The target was an Ig-like domain-containing protein, or possibly one domain of it. Its site consisted mostly of β-strands, with nonpolar patches set among charged side chains and bordered by loops.

Target sequence: MAENYSAQNSITIKRLRSNDSLMLTFENNGIPLFQAVDEESGAVSPDWSIAANQPVRTPKVTSARGLAVSLSGHSWAYNGVALNFNGAESGGWKKDSTGKFSLNTSTGAIKIVGNLASKTNIAGDTLTYSCVASTAGVEYNLTGELPIAIQNMGASSYYLAILASTEQLTSKVTSCTLTTKLYAGANAITDYYIKWYKDTAAWTDKNGQKSVTVTRGDVDGTQLFIAEVYQSSSASQPIARAGVRIIDTADEFQIVCYITSSNKEVDTGQPVTVSAKIVNMTTGSTYTPTSASWTMDVMDKENWKSLKHSTTNSISVTTTETDRNGTQYDVDVLAECHFN

Starting minibinder, 93 residues: GGRLIYTIYLDGGDYINVDEELDAAGNILERDRVYYFNPDSPTIKMRTVTLSEATFDADNFITRTRLVIKDFDRDDQLLSRFVLSRVYFDLDR

A model of the two together, with the target as the first chain:
Amino acid sequence: MAENYSAQNSITIKRLRSNDSLMLTFENNGIPLFQAVDEESGAVSPDWSIAANQPVRTPKVTSARGLAVSLSGHSWAYNGVALNFNGAESGGWKKDSTGKFSLNTSTGAIKIVGNLASKTNIAGDTLTYSCVASTAGVEYNLTGELPIAIQNMGASSYYLAILASTEQLTSKVTSCTLTTKLYAGANAITDYYIKWYKDTAAWTDKNGQKSVTVTRGDVDGTQLFIAEVYQSSSASQPIARAGVRIIDTADEFQIVCYITSSNKEVDTGQPVTVSAKIVNMTTGSTYTPTSASWTMDVMDKENWKSLKHSTTNSISVTTTETDRNGTQYDVDVLAECHFN
Amino acid sequence: GGRLIYTIYLDGGDYINVDEELDAAGNILERDRVYYFNPDSPTIKMRTVTLSEATFDADNFITRTRLVIKDFDRDDQLLSRFVLSRVYFDLDR
């Protein structure tokens, strides 16, 4: 149980709760959410009316602590318009009223079974998803979204897709595979060279690989991976770029403030010292980073202006902050840390 | 609430300019990160914009976030749009 304190001549310290979290991601079936269209003829590629070409996206909700999660109330919208899956169920799938989408009623997965790109739809689209996630006897609503890329067929530009086998790493799922696919309009291109980056930093030992493995050691919180495509290893100019973010929820950290002085209330000549530490929420243990940049502030509770500032993980609260103009005021201590 | 503007210095002289908008409790509502090559030749290398929607309980603990993270390359073209929905709850109740 987390508790907050408020008292005259004392501070409010936000209390760490023993927490879990639920996070929504989507699994793919190795098919990008991409179509090319000829805006003059209306020809579309790949043709999503053909079963082998149909992309599938399956919602996944995971607990940071690994609790079992069940999903219900699956709902999808296309460009902000709710889809009505009123078709007859066949093999666990129901088509929507347009016939272009199909829902797996048990998993909530969406399959696109008709073309979305057209002569009048040559810009990208968005799918949105919502569900009810149930765990530990309680229910939570979660939402997600998926972009759909659409390009004019025969345009000079390339499209690079990166497909992650999972976007979330956990204590149990400790790696994922990033797979690239390159298109020039309708043409799938198989002869190309990739330079890889983690944010802006070159990841040169992966260069030339069209599929790479990411491990938990490659990710701290979230990590952006960038693929930069060249026609060959000797080409000087890239032809396309794409990025994907991978999140590691196995380690979740919070800042915890606590009183380190013997006195718990401020009085004349009796300061209260508030210290801060980093806690790994998954383990409950204090985390000691290899580098940390701290700020701490004593905040006026009424207007949230800083009354006192520290660049360390400790700050002293005195009557200077609590006793102003003959009146006693409550204060809060705010801590922030940027660390490895 | 408030706004924080600061610089993170990386190995090799590269740096990140950060511009954050915060709510009254110090939670990030928006973060704009602009990555530069070293100070002697500052060119925008990459940009990351994070937008956060957060919900809090009566004790000012976070209960829900929705994050939208957009990443842009040096030509200001979109590299990635990452949308994350997360709920937080207390196991020890």

Every structure and outcome here came from computational prediction, and none was checked by experiment.

In the starting model, the binder's sixth strand made backbone hydrogen bonds with target Asp20, Leu22, Leu24 and Gly243, while its fifth offered aspartates to target Arg241 and Arg245. Each step mutated the parent, meaning the best design so far.

The first step was Arg74His. This binder loop arginine formed a salt bridge with target Glu228 but lay near the like charge of Arg241. Swapped into the parent, the mutation did not alter predicted binding. Histidine only grazed Arg241 and lost the bridge, so giving up an attraction and relieving a repulsion may have cancelled out.

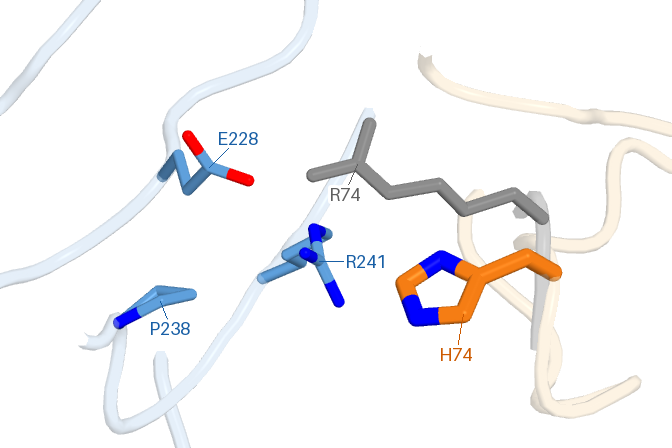
Arg74His near target Glu228 and Arg241, with the old side chain gray, the new one orange and target residues blue. Throughout, dashed lines are the polar contacts of just the one model drawn; only those that persist from model to model count as bonds in the text.

Tyr6Phe removed a hydroxyl from the binder's first strand, where tyrosine brushed target His338. For this variant, computed affinity held steady. Phenylalanine made similarly faint contact with target Glu336, suggesting that the hydroxyl had contributed little.

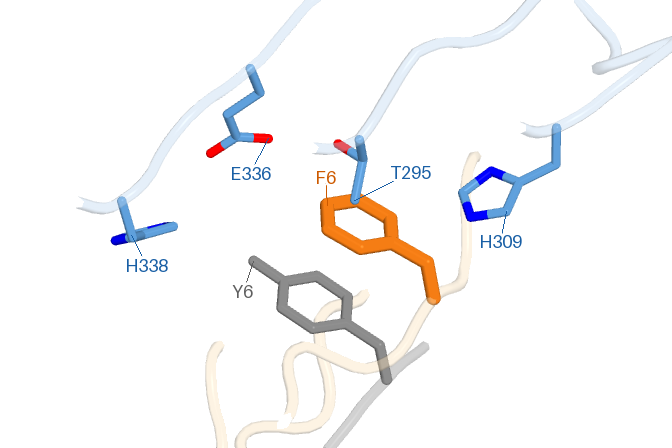
Tyr6Phe with target His309, Glu336 and His338.

Ala24Met lengthened a binder loop residue that just reached target Trp304. The sequence containing it was predicted to bind about as tightly as the parent. Methionine skimmed target Lys301 and Trp304, apparently burying too little surface to matter.

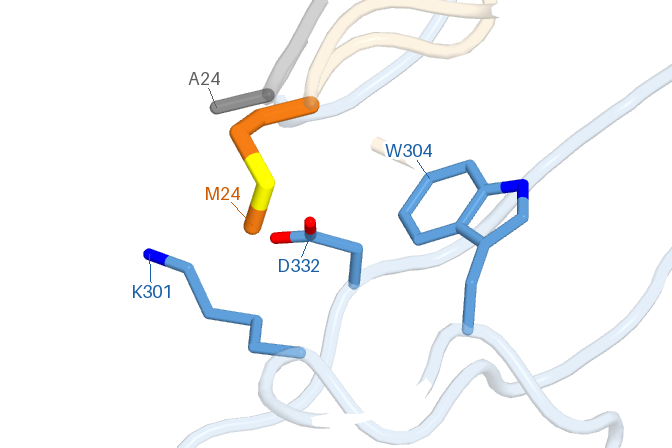
Ala24Met with target Lys301, Trp304 and Asp332.

Arg81Tyr replaced a sixth-strand arginine that formed a salt bridge with target Glu145. Under this variant, the modelled interaction was essentially unaffected. Tyrosine hydrogen-bonded to the same glutamate and rested against target Pro147, which plausibly made up for the lost charge pair.

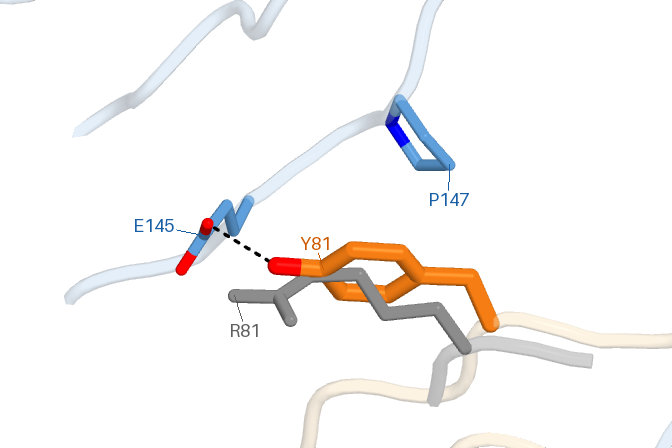
Arg81Tyr with target Glu145 and Pro147.

Phe89Leu came near the end of that strand. The binder's ring lay against target Asp20, Ser21, Leu22, Leu67, Thr135 and Tyr140, and its backbone paired with Asp20. The prediction was that the mutation left binding unchanged. Leucine no longer reached Leu67 or Thr135, but its backbone added hydrogen bonds to target Ser18 and Asn19. Those may have offset the smaller nonpolar surface.

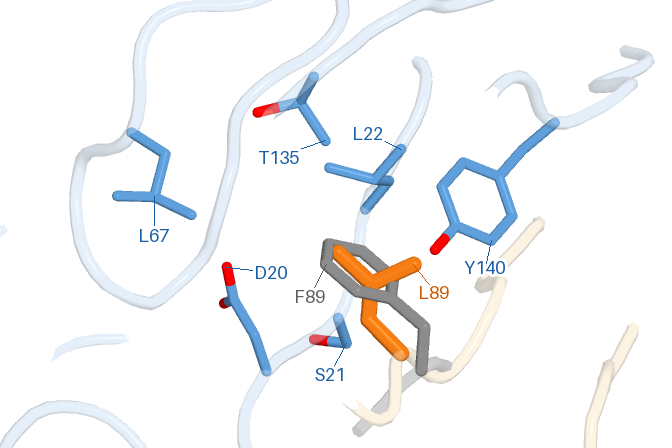
Phe89Leu with target Leu22, Leu67, Thr135 and Tyr140.

Phe89Met exchanged the same ring, with its contacts to target Leu22, Tyr140 and their neighbours, for a flexible chain. It rendered the binder neither more nor less potent in the model. Methionine retained the ring's partners except Leu67 and added backbone pairing with target Asn19. This patch seemed not to require an aromatic residue.

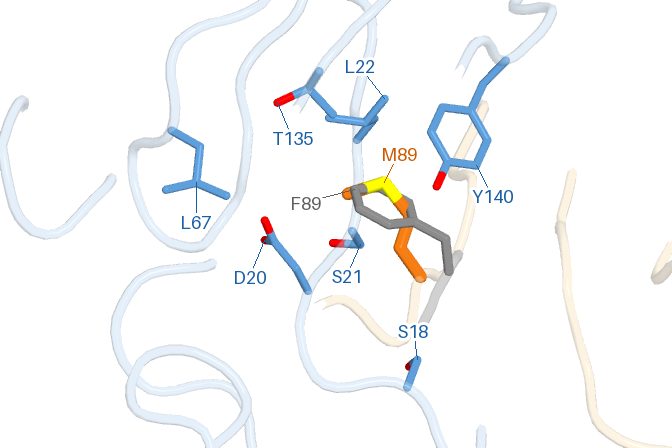
Phe89Met with target Asp20, Leu22, Thr135 and Tyr140.

Arg86Phe altered a sixth-strand residue that hydrogen-bonded to target Ser21 and formed a salt bridge with Glu252. Introduced into the parent, it made no real difference to predicted binding. The pose shifted, phenylalanine settled against target Met23, Ile247 and Glu252, and binder Arg33 paired with target Glu3. The new contacts probably replaced the old at about equal value.

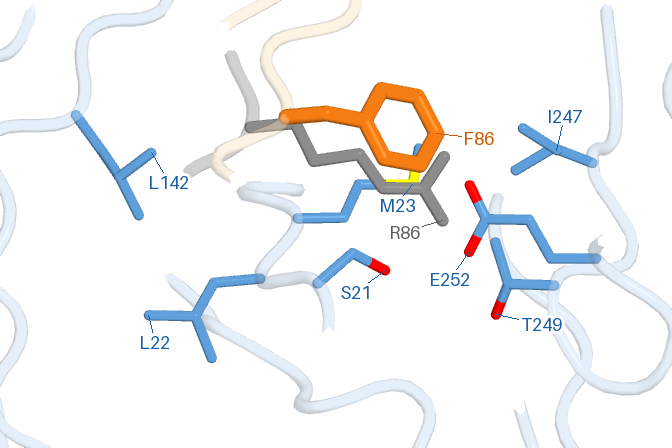
Arg86Phe with target Ser21, Met23, Ile247 and Glu252.

Leu84Phe enlarged a nearby binder side chain that rested on target Met23. Computed affinity for this variant stayed level. The ring reached target Ile247 as well, but binder Arg66 lost its bridge to target Glu145 and binder Ser85 its hydrogen bond to target Thr143. The extra bulk may have gained contact locally at its neighbours' expense.

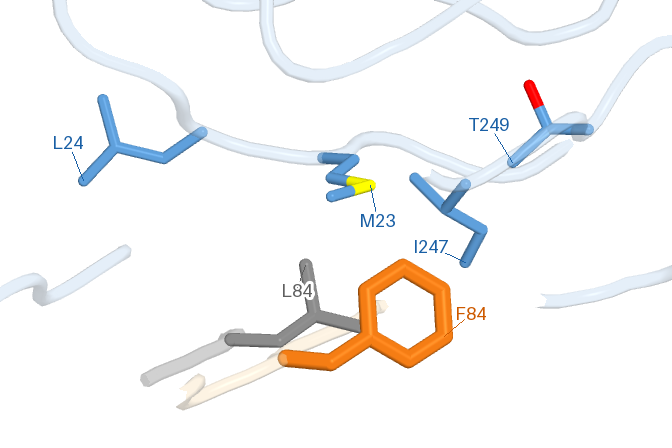
Leu84Phe with target Met23, Leu24 and Ile247.

Lys45Leu lay in the binder's fourth strand, where lysine leaned on target Thr200 and hydrogen-bonded to its backbone. The sequence containing it was predicted to bind more tightly, and it became the parent.

Leucine itself had no lasting contact with the target. Instead the pose shifted: binder Tyr35 and Met46 left target Thr200, and binder Arg47 formed a salt bridge with target Asp199, though near the like charge of Arg245. Binder Phe82 also met target Ile247, but it had done so in several neutral steps. The benefit was probably indirect, arising from a different fit against the target's Asp199–Thr200 loop.

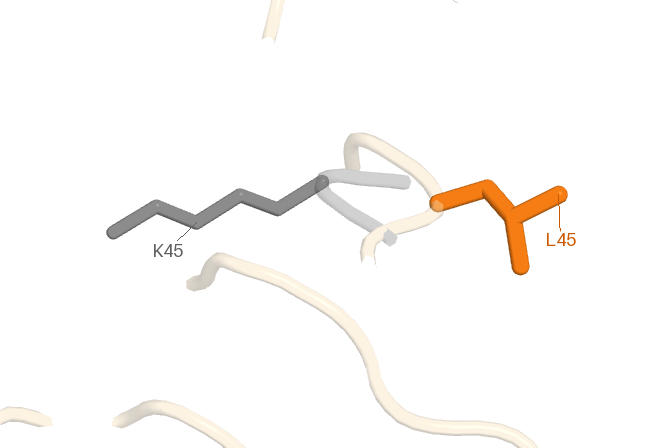
Lys45Leu, with the old binder laid onto the new pose and no target residue close enough to be drawn.

Leu10Asn, made on the parent carrying Leu45, changed a first-strand residue with no persistent target contact. Under this variant, the predicted interaction was unaffected. Asparagine also stayed clear of the target, which likely explained why its polarity mattered so little.

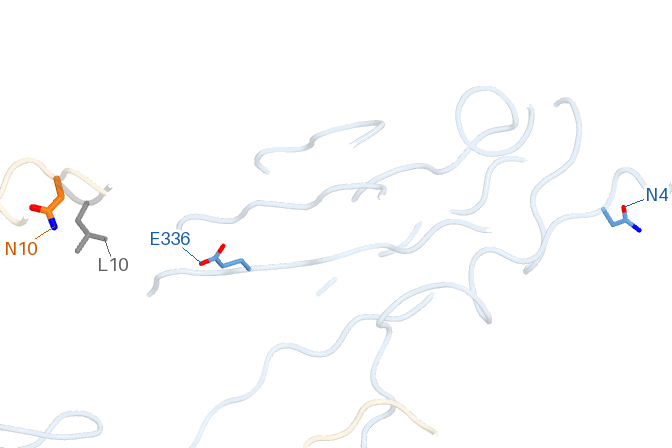
Leu10Asn with target Asn4 and Glu336.

Leu91Ala shortened a residue in the binder's tail. Leucine lay against target Asp20 and Arg65, and its backbone hydrogen-bonded to that of Ser18. The prediction was that the mutation strengthened binding, and it was carried forward alongside Leu45.

Alanine still touched Asp20 and Arg65, but its backbone now bonded to target Asn19. The pose moved again, bringing binder Pro42 against target Tyr197 and Thr200 and binder Phe61 against target Leu16, while binder Asp90 lost its bridge to target Arg17. A smaller side chain may have sat more easily between charged neighbours and let the binder reseat. The Asn19 bond alone was an unlikely cause, having also appeared in neutral steps.

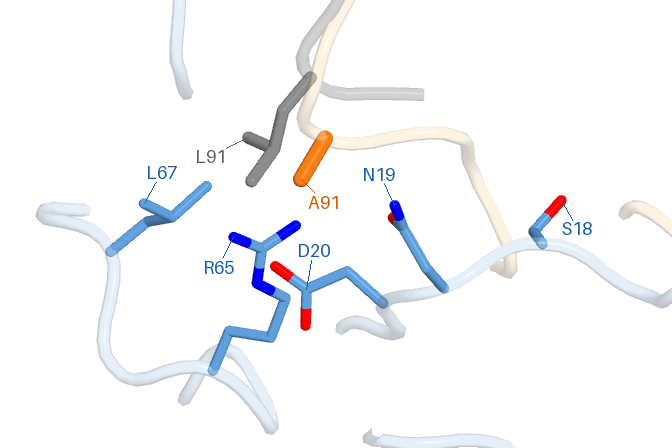
Leu91Ala with target Asn19, Asp20 and Arg65.

Phe89Met was then tried on the parent carrying both mutations. Here the ring contacted target Asp20, Ser21, Leu22, Thr135 and Tyr140, with backbone pairing to Asn19 and Asp20. The mutation left the binder's modelled potency about the same. Methionine gave up Ser21 and the Asn19 pairing but held the rest, which apparently sufficed.

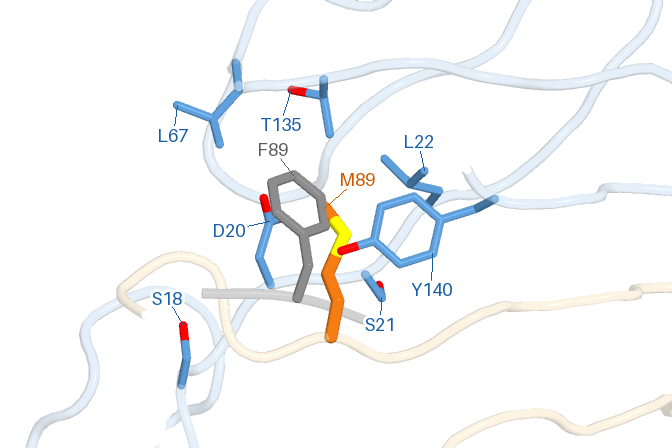
Phe89Met in the Leu45/Ala91 parent, with target Leu22, Thr135 and Tyr140.

Phe89Leu replaced the same ring, with the same contacts, in that parent. Swapped in, it did not alter predicted binding. Leucine kept target Asp20, Leu22 and Tyr140. The binder's tail lost hydrogen bonds to target Asn19, while its Asp90 regained the bridge to target Arg17. Every residue tried at position 89 preserved those three side-chain contacts and the Asp20 backbone pairing, which may explain the tolerance.

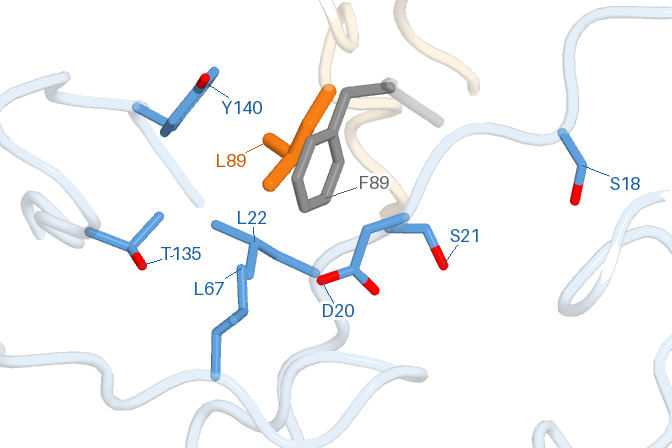
Phe89Leu in the Leu45/Ala91 parent, with target Asp20, Leu22 and Tyr140.

Gly26Met added a side chain to a binder loop that only brushed target Ser10 and Lys14. For this variant, computed affinity held steady. Methionine lay against target Trp304 and Asp332, while binder Tyr88 lost contact with target Met281. The contacts did not establish whether these changes cancelled or were simply minor.

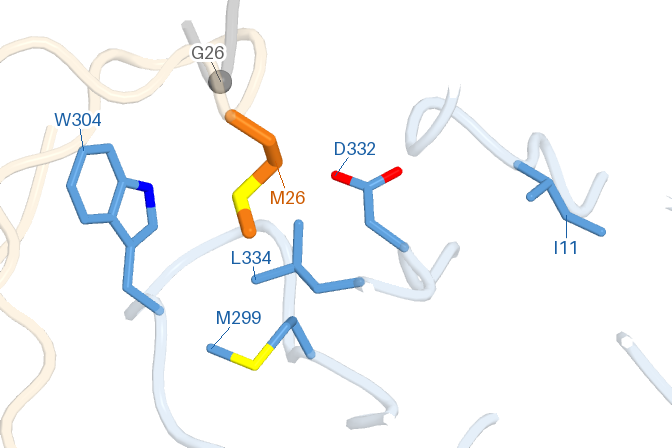
Gly26Met with target Met299, Trp304 and Asp332.

The best design overall carried Lys45Leu and Leu91Ala. Its predicted binding was far better than that of the start, and its interface was modelled with confidence.

Final sequence: GGRLIYTIYLDGGDYINVDEELDAAGNILERDRVYYFNPDSPTILMRTVTLSEATFDADNFITRTRLVIKDFDRDDQLLSRFVLSRVYFDADR

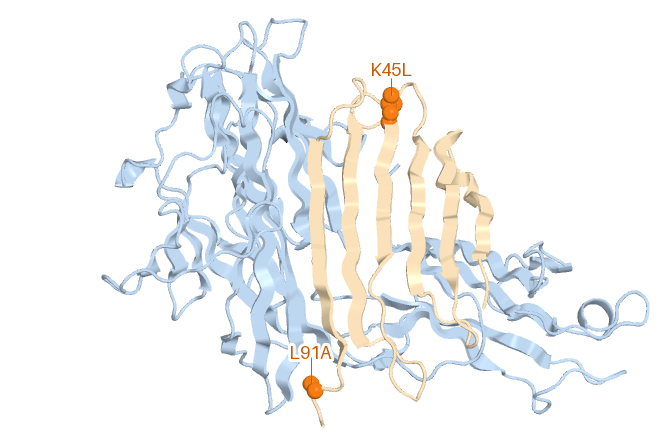
The final complex, with the target pale blue, the binder pale orange and the side chains that differ from the start as orange spheres.

The predictions favored a binder built around its sixth strand, with backbone pairing from Leu79, Val87 and Phe89 to target Gly243, Leu22 and Asn19–Asp20, respectively. Nonpolar side chains lined this strand: Leu79 on target Ile226, Phe82 on Ile247, Leu84 on Met23, and Val87 on Tyr140 and Leu142. At binder position 89, phenylalanine, methionine and leucine all served to cover target Leu22 and Tyr140.

Complementary charges surrounded the strand. Binder Asp71 met target Arg245, binder Asp73 and Asp75 met target Arg241, and binder Arg47 and Arg66 met target Asp199 and Glu145. These were never mutated, so their importance was inferred from the structures alone. Binder positions 81 and 86 accepted either arginine or the aromatic residue tried.

The modelled gains came from leucine at binder position 45 and alanine at 91, each with a shift in pose, leaving binder residues 42–44 against the target surface around Tyr197 and Thr200. The predictions thus favored avoiding lysine at 45 and leucine's bulk at 91. They gave no reward for larger side chains at 24, 26 or 84, and no reason to count an added contact as a gain without checking what was lost elsewhere.